# Side-chain changes in a nanobody against a bacterial carrier domain

The nanobody covered a mostly helical surface of a bacterial carrier domain-containing protein, where methionine, isoleucine and other nonpolar side chains lay alongside acidic and basic ones.

Target sequence: MTIEEKITLIAETLDTDQDNIKPDAELKSIEEWDSMGVISTIAMLDRKFGKILSAEQIEELKTVQDILNLMI

Starting nanobody: ELQLVESGGGLVQAGGSLTVSCAASGFPISDYVMGWSRQAPGKERELVAGIFRSGITLYADTVKGRFTISRDNAKNTLYLQMNSLKPEDTAMYYCARAVYDGSDGVRMRWYWGQGTQVTVSG

The predicted pose of the binder on its target:
Amino acid sequence: MTIEEKITLIAETLDTDQDNIKPDAELKSIEEWDSMGVISTIAMLDRKFGKILSAEQIEELKTVQDILNLMI
Amino acid sequence: ELQLVESGGGLVQAGGSLTVSCAASGFPISDYVMGWSRQAPGKERELVAGIFRSGITLYADTVKGRFTISRDNAKNTLYLQMNSLKPEDTAMYYCARAVYDGSDGVRMRWYWGQGTQVTVSG
């Protein structure tokens, strides 16, 4: 997947505008990064990319780039 | 037929504890991301707890340390243990199952049950 396709998927997962999903954006600054958004994103990483995150790995997610790095 | 049936709600005093249950049928709960949401009158629905297929759990900050989600796969039942309850926890509590649609089936949405009322007085 291209970076643009990954950004689109993150925006769809969070039900937010693609303009809010920039690689350097802090996740806490995204309104949709609430309990619903976090769960949706973690489930997407498992379903699409086979990534199963530990509790510690979930807590380490700070920026959109951190999510992009797992989308491989 | 897919069903989620919540039970165990009731009236409890502030500081008290309560466990709500969700009996699921039509699918094995171990195959899905499951969760609990709540909605107070005039408020938006809030997902308060989730459990992934792996068994890893996640909580909203408003309930972290007080609520525990668990599942019994043999009984196909989801639980929410609620401790140190506050009047602010008063809401209808809904069992939730993740569903997927959209392009290539990757967009997550939630299927909700009918809910069980939890009222915290005091």
């Amino acid at each position: 997947m291209t970076i643009e396709e990954k950004i689109t998927l993150i925006a769809e997962t969070l039900d937010t505008d693609q303009d809010n999903i920039k690689p350097d954006a802090e996740l806490k600054s995204i309104e949709e990064w609430d309990s619903m958004g976090v769960i949706s994103t973690i489930a997407m990483l498992d379903r699409k990319f086979g990534k199963i995150l530990s509790a510690e790995q979930i807590e380490e997610l700070k920026t959109v780039q951190d999510i992009l790095n797992l989308m491989i | 037929e897919l069903q989620l049936v919540e039970s165990g709600g009731g009236l409890v005093q502030a500081g008290g504890s309560l466990t709500v249950s969700c009996a699921a049928s039509g699918f094995p709960i171990s195959d899905y991301v499951m969760g609990w949401s709540r909605q107070a009158p005039g408020k938006e629905r809030e997902l308060v707890a989730g459990i992934f297929r792996s068994g890893i759990t996640l909580y909203a900050d408003t309930v972290k340390g007080r609520f525990t989600i668990s599942r019994d796969n043999a009984k196909n039942t989801l639980y929410l243990q609620m401790n140190s309850l506050k009047p602010e926890d008063t809401a209808m509590y809904y069992c939730a199952r993740a569903v997927y649609d959209g392009s290539d089936g990757v967009r997550m949405r939630w299927y909700w049950g009918q809910g069980t009322q939890v009222t915290v007085s005091g």

All structures and outcomes came from computational prediction, not from an assay. Residues are numbered sequentially along each chain, without an antibody scheme, and belong to the nanobody unless marked as the target's. Each mutant was compared with the running best, and its changes were kept only where stated.

## CDR3 and CDR2 along the helical face

In Gly105Tyr + Met108Asn + Trp110Tyr, the original glycine backbone had hydrogen-bonded to target Arg47. The methionine had rested on target Ser40 and Ala43, and the tryptophan on target Met36 and Ile39. Given these changes, the model expected diminished binding. No reliable pose emerged, though loss of nonpolar surface was a plausible cause.

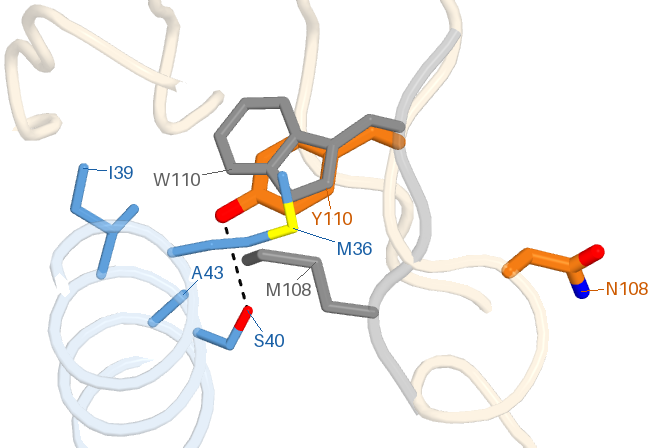
Trp110Tyr and Met108Asn beside target Met36, Ile39, Ser40 and Ala43, with old side chains gray, new ones orange and target residues blue. Dashes in these pictures mark polar contacts in a single prediction; some don't hold up in repeat predictions, and the text doesn't count them.

Phe52Ile + Arg53Lys + Gly105Ala altered a ring lying on target Ile39 and Ile42, a salt bridge to target Asp46, and the same glycine. The predicted binding call was essentially no change. Lys53 kept the bridge, Ile52 held only target Ile42, and Ala105 lost the backbone bond. New packing of Ile56 on target Ser54, Ala55 and Ile58 may have compensated.

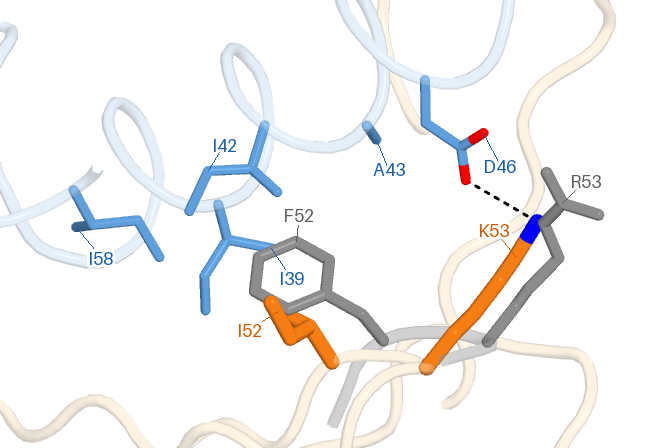
Phe52Ile and Arg53Lys near target Ile39, Ile42 and Asp46.

Tyr100Leu + Arg107Gln + Trp110Arg replaced a tyrosine lying against target Arg47, an arginine without a steady partner, and the tryptophan on target Met36 and Ile39. Predicted binding worsened greatly. The pose was uncertain, but removing both rings and bringing charge to a nonpolar patch could have been costly.

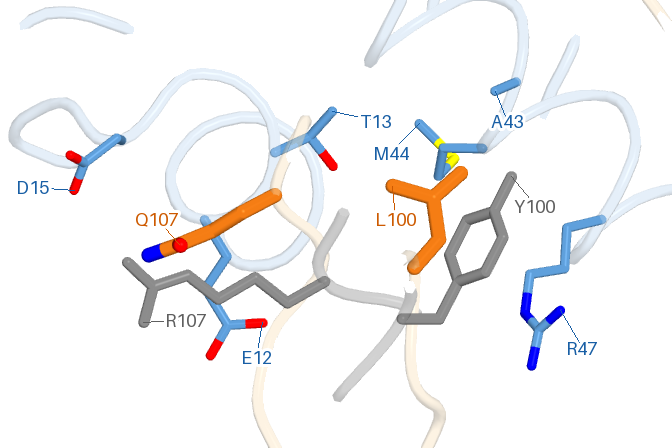
Tyr100Leu and Arg107Gln, overlaid on the earlier design's pose, near target Glu12, Asp15, Ala43 and Arg47.

Arg53Lys + Ile56Gln + Tyr100Ile involved the bridge to target Asp46, an isoleucine grazing target Leu53, Ala55 and Ile58, and the ring on target Arg47. Incorporating these changes reduced predicted affinity. Without a dependable pose the cause remained open, although position 100 had again lost its ring.

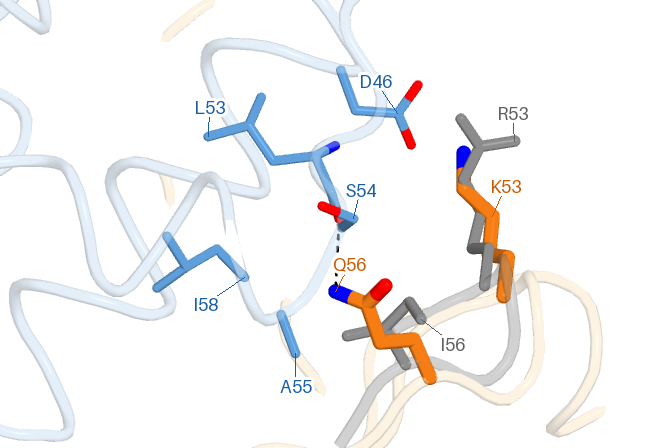
Ile56Gln and Arg53Lys near target Asp46, Leu53, Ala55 and Ile58.

In Tyr100Trp + Ser103Pro + Gly105Ser, the tyrosine and glycine had contacted target Arg47, while Ser103 had lacked a stable partner. Once the changes were made, the modelled interaction was greatly strengthened, and this mutant became the running best. Trp100 spanned target Ala43, Met44 and Arg47. The backbones of Gly102, Pro103 and Ser105 hydrogen-bonded to target Arg47, and that of Asp104 to target Lys48. A broader ring and a stiffer loop may have acted together.

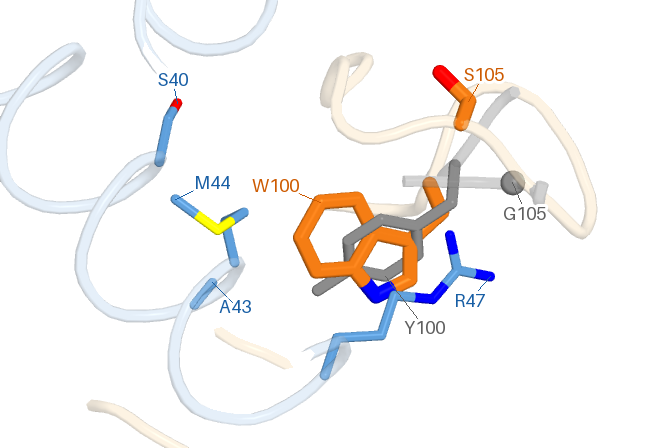
Tyr100Trp and Gly105Ser near target Ala43, Met44 and Arg47.

## CDR2 and the CDR3 loop

Before Ile56Asp + Gly102Glu + Met108Leu, these positions had contacted target Ala55, Arg47, and Ser40 with Ala43, respectively. As a result of the changes, predicted affinity fell. Asp56 lay against target Ser54, Glu102 kept the backbone bond, and Leu108 retained only target Ser40. The added carboxylates may have been costly to strip of water.

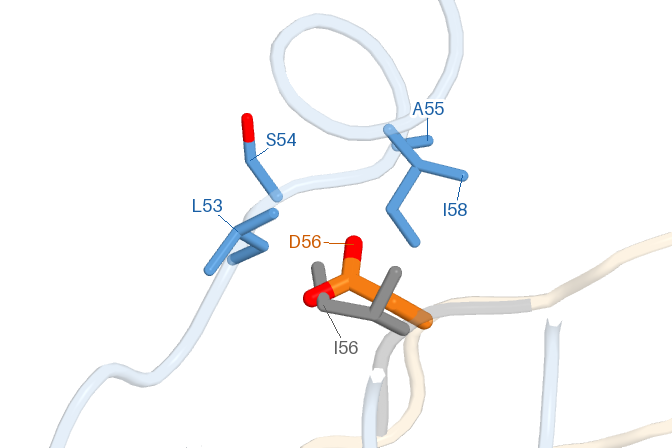
Ile56Asp near target Leu53, Ser54, Ala55 and Ile58.

Ile56Ala + Leu58Val + Met108Leu revisited two of those sites and shortened a leucine resting on target Ser35, Val38 and Ile39. The model expected improved binding, and all three changes were carried forward. Val58 kept those partners and, like Phe52, reached target Ile58. Ala56 only skimmed the surface, and Leu108 sat on target Ser40. Smaller side chains perhaps let CDR2 settle better.

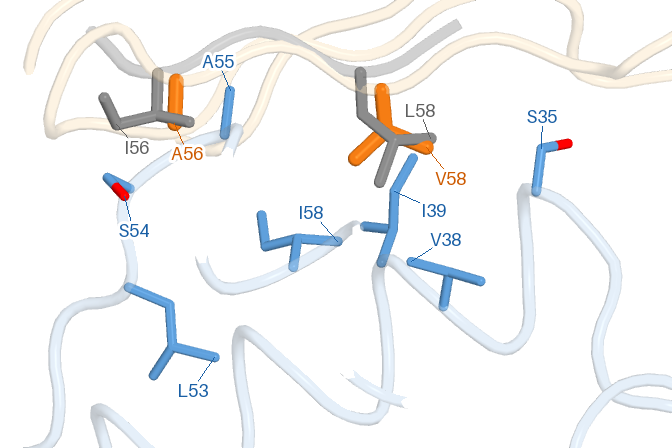
Leu58Val and Ile56Ala near target Ser35, Val38, Ile39, Ala55 and Ile58.

Ala56Leu + Gly102His + Ser105Asp replaced that lightly touching alanine and two residues whose backbones bonded to target Arg47. The computed binding call was a loss. Those bonds survived and Leu56 met target Ala55 and Ile58, but Phe52 and Val58 left target Ile58, and Arg53 lost its salt bridge. The bulkier leucine may have displaced CDR2.

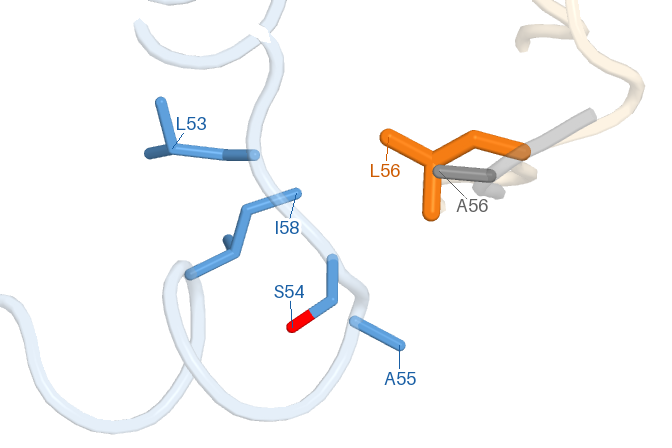
Ala56Leu near target Leu53, Ser54, Ala55 and Ile58.

Tyr59Val removed a ring that had brushed target Ser35. Predicted binding held about level. Val59 made no lasting contact, suggesting a peripheral position.

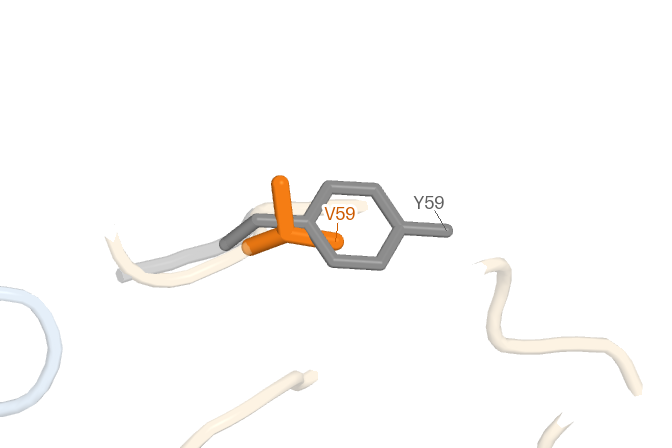
Tyr59Val, with no target residue close enough to draw.

Leu108Ala trimmed the side chain resting on target Ser40. Incorporating it sharply reduced predicted affinity. Ala108 no longer engaged the target, Pro103 lost its bond to target Arg47, and Val58 left target Ile58. A new bridge from Asp104 to target Lys48 did not make up the difference. The leucine probably filled space that supported the surrounding interface.

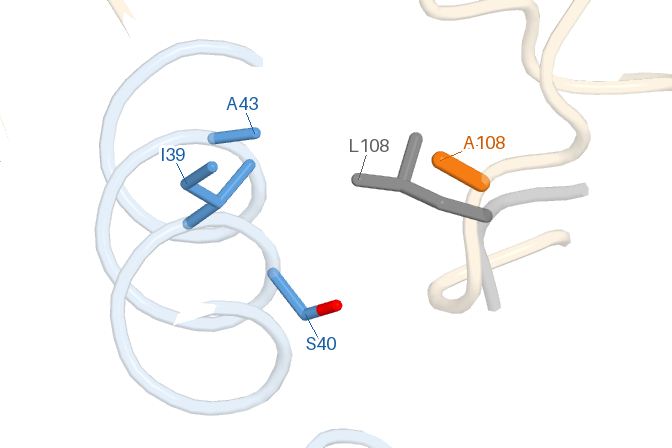
Leu108Ala near target Ile39, Ser40 and Ala43.

Phe52Ala removed a ring lying across target Ile39, Ile42 and Ile58. Once it was made, the modelled interaction was strengthened, giving a new running best. Ala52 scarcely reached the target, but Val33 now met target Ile39 and Leu47 packed against target Ser35. Despite its contacts, the ring may have held its neighbours away.

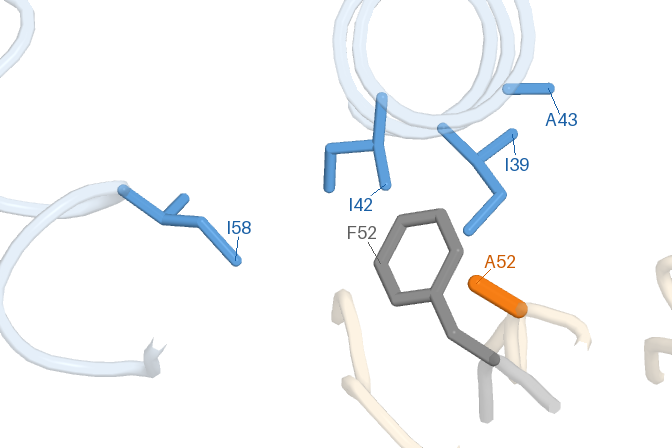
Phe52Ala near target Ile39, Ile42, Ala43 and Ile58.

Ala52Leu enlarged the residue now grazing target Ile39 and Ile42. As a result, predicted affinity was neither clearly gained nor lost. Leu52 packed against both and against target Ala43, so the site apparently accepted a flexible aliphatic group without rewarding it.

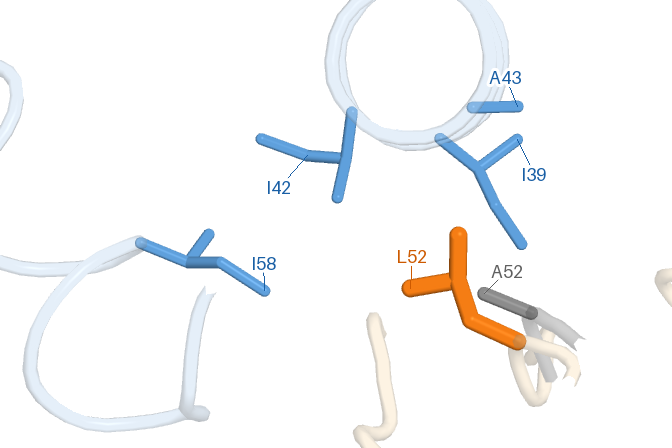
Ala52Leu near target Ile39, Ile42, Ala43 and Ile58.

## The charged rim and the central patch

In Ser54His + Val106Thr + Trp110Pro, the serine had touched target Ile52, the valine target Leu9, Glu12, Met44 and Lys48, and the tryptophan target Met36. The model expected diminished binding. His54 hydrogen-bonded to target Leu53, and Thr106 to target Leu9, Glu12 and Thr13. However, Pro110 lost contact, and Gly102 and Asp104 lost their backbone bonds to the target. The new polar contacts apparently could not offset these losses.

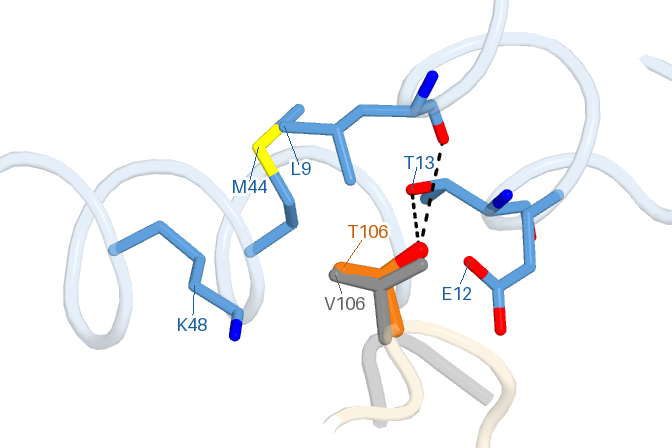
Val106Thr near target Leu9, Glu12, Thr13, Met44 and Lys48.

Tyr59Phe + Gly102Pro + Arg107Tyr involved a glancing contact with target Ser35, a backbone bond to target Arg47, and a salt bridge that Arg107 had by then formed with target Asp15. Predicted binding worsened. Phe59 stayed marginal, the bond and bridge disappeared, and Val106 left target Met44 and Lys48, suggesting a less well seated CDR3.

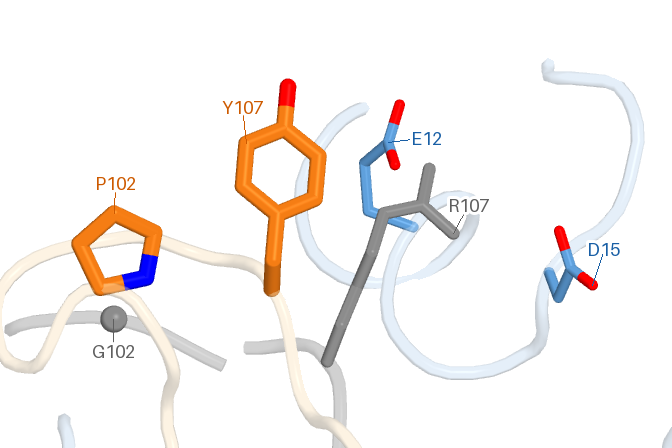
Arg107Tyr and Gly102Pro, shown with target Glu12 and Asp15.

Pro28Thr + Arg53Thr + Trp100Phe replaced a proline without steady contacts, the arginine bridging to target Asp46, and the ring on target Ala43 and Arg47. Incorporating them left predicted affinity about the same. Phe100 kept both partners, whereas Thr53 hardly reached target Asp46. In this combination, a smaller ring seemed sufficient and the bridge dispensable.

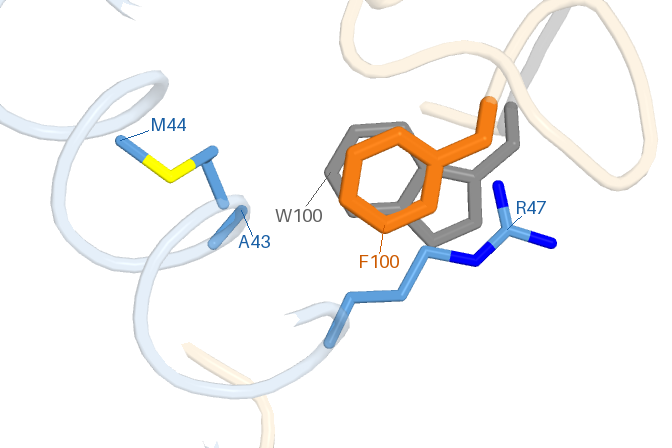
Trp100Phe near target Ala43, Met44 and Arg47.

In Gly50Glu + Pro103Glu + Arg107Tyr, the glycine had skimmed target Ile39, the proline backbone had bonded to target Arg47, and the arginine had paired with target Asp15. Once the changes were made, the modelled interaction was severely undermined. Glu103 kept the backbone bond, but Tyr107 lost the bridge. Glu50 pressed on target Ile39 and hydrogen-bonded to target Ser35, which Leu47 released. Crowding a charge against nonpolar surface probably contributed.

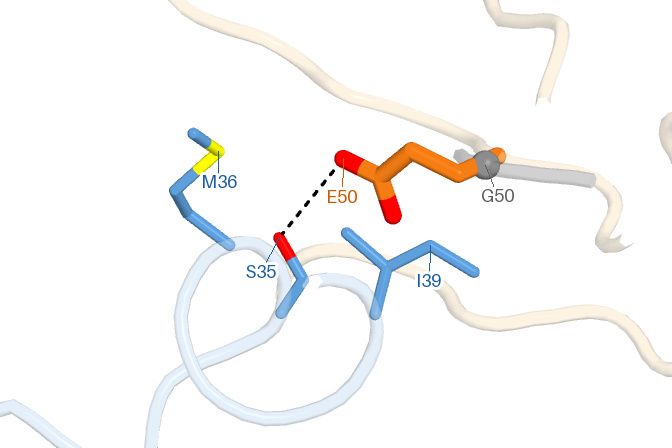
Gly50Glu near target Ser35, Met36 and Ile39.

Before Val33Tyr + Trp100Gln + Arg107Tyr, these positions had engaged target Ile39, Ala43 with Arg47, and Asp15, respectively. As a result of the changes, much predicted affinity was lost. Tyr33 spread over target Ile39, Ile42 and Ala43 and hydrogen-bonded to target Asp46, but Gln100 held only target Arg47 and Tyr107 made only faint contact. Losing the ring and the salt bridge may have outweighed the additions.

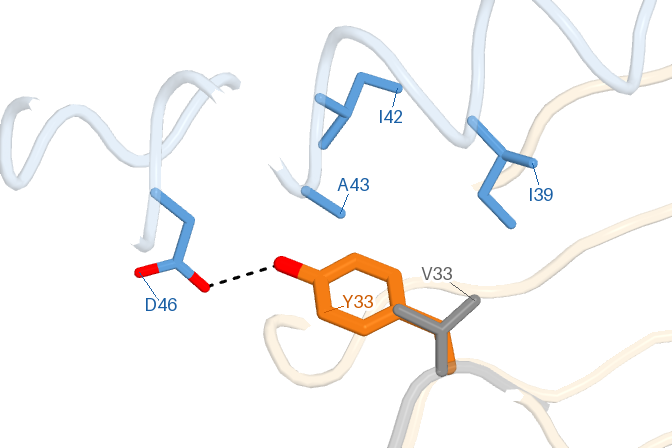
Val33Tyr near target Ile39, Ile42, Ala43 and Asp46.

## The whole interface

The best design carried Phe52Ala + Ile56Ala + Leu58Val + Tyr100Trp + Ser103Pro + Gly105Ser + Met108Leu. Its interface was confidently modelled, and its predicted binding was far better than that of the starting nanobody.

Final sequence: ELQLVESGGGLVQAGGSLTVSCAASGFPISDYVMGWSRQAPGKERELVAGIARSGATVYADTVKGRFTISRDNAKNTLYLQMNSLKPEDTAMYYCARAVWDGPDSVRLRWYWGQGTQVTVSG

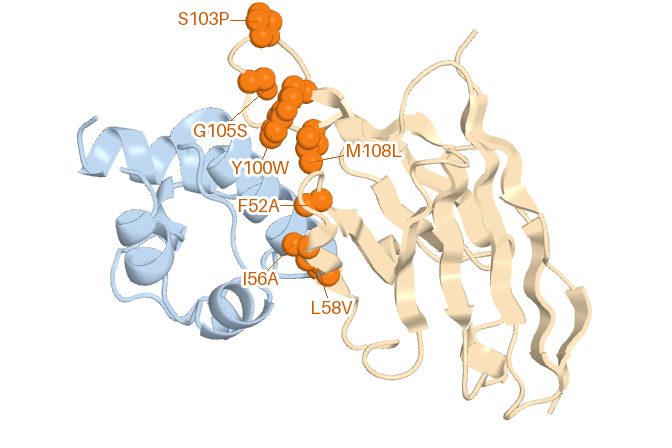
The final complex, with the target pale blue, the nanobody pale orange and side chains that differ from the start as orange spheres.

The predictions favored a CDR3 with an aromatic ring at position 100, over target Ala43 and Arg47, and a backbone at 102–105 placed to hydrogen-bond with target Arg47 and Lys48. Single changes gave the firmest evidence: position 108 needed more nonpolar bulk than alanine offered, while position 52 did better with alanine or leucine than with phenylalanine.

The favored interface also set Val33, Leu47, Val58 and Trp110 against target Ser35, Met36, Val38 and Ile39, with Val106 near target Leu9 and Met44, Arg107 opposite target Asp15, and a small residue at 56. Positions 53 and 59 appeared more tolerant. On evidence from combined changes only, the predictions argued against an acid at 50 or 56, a nonaromatic residue at 100, and replacement of Gly102, Arg107 or Trp110.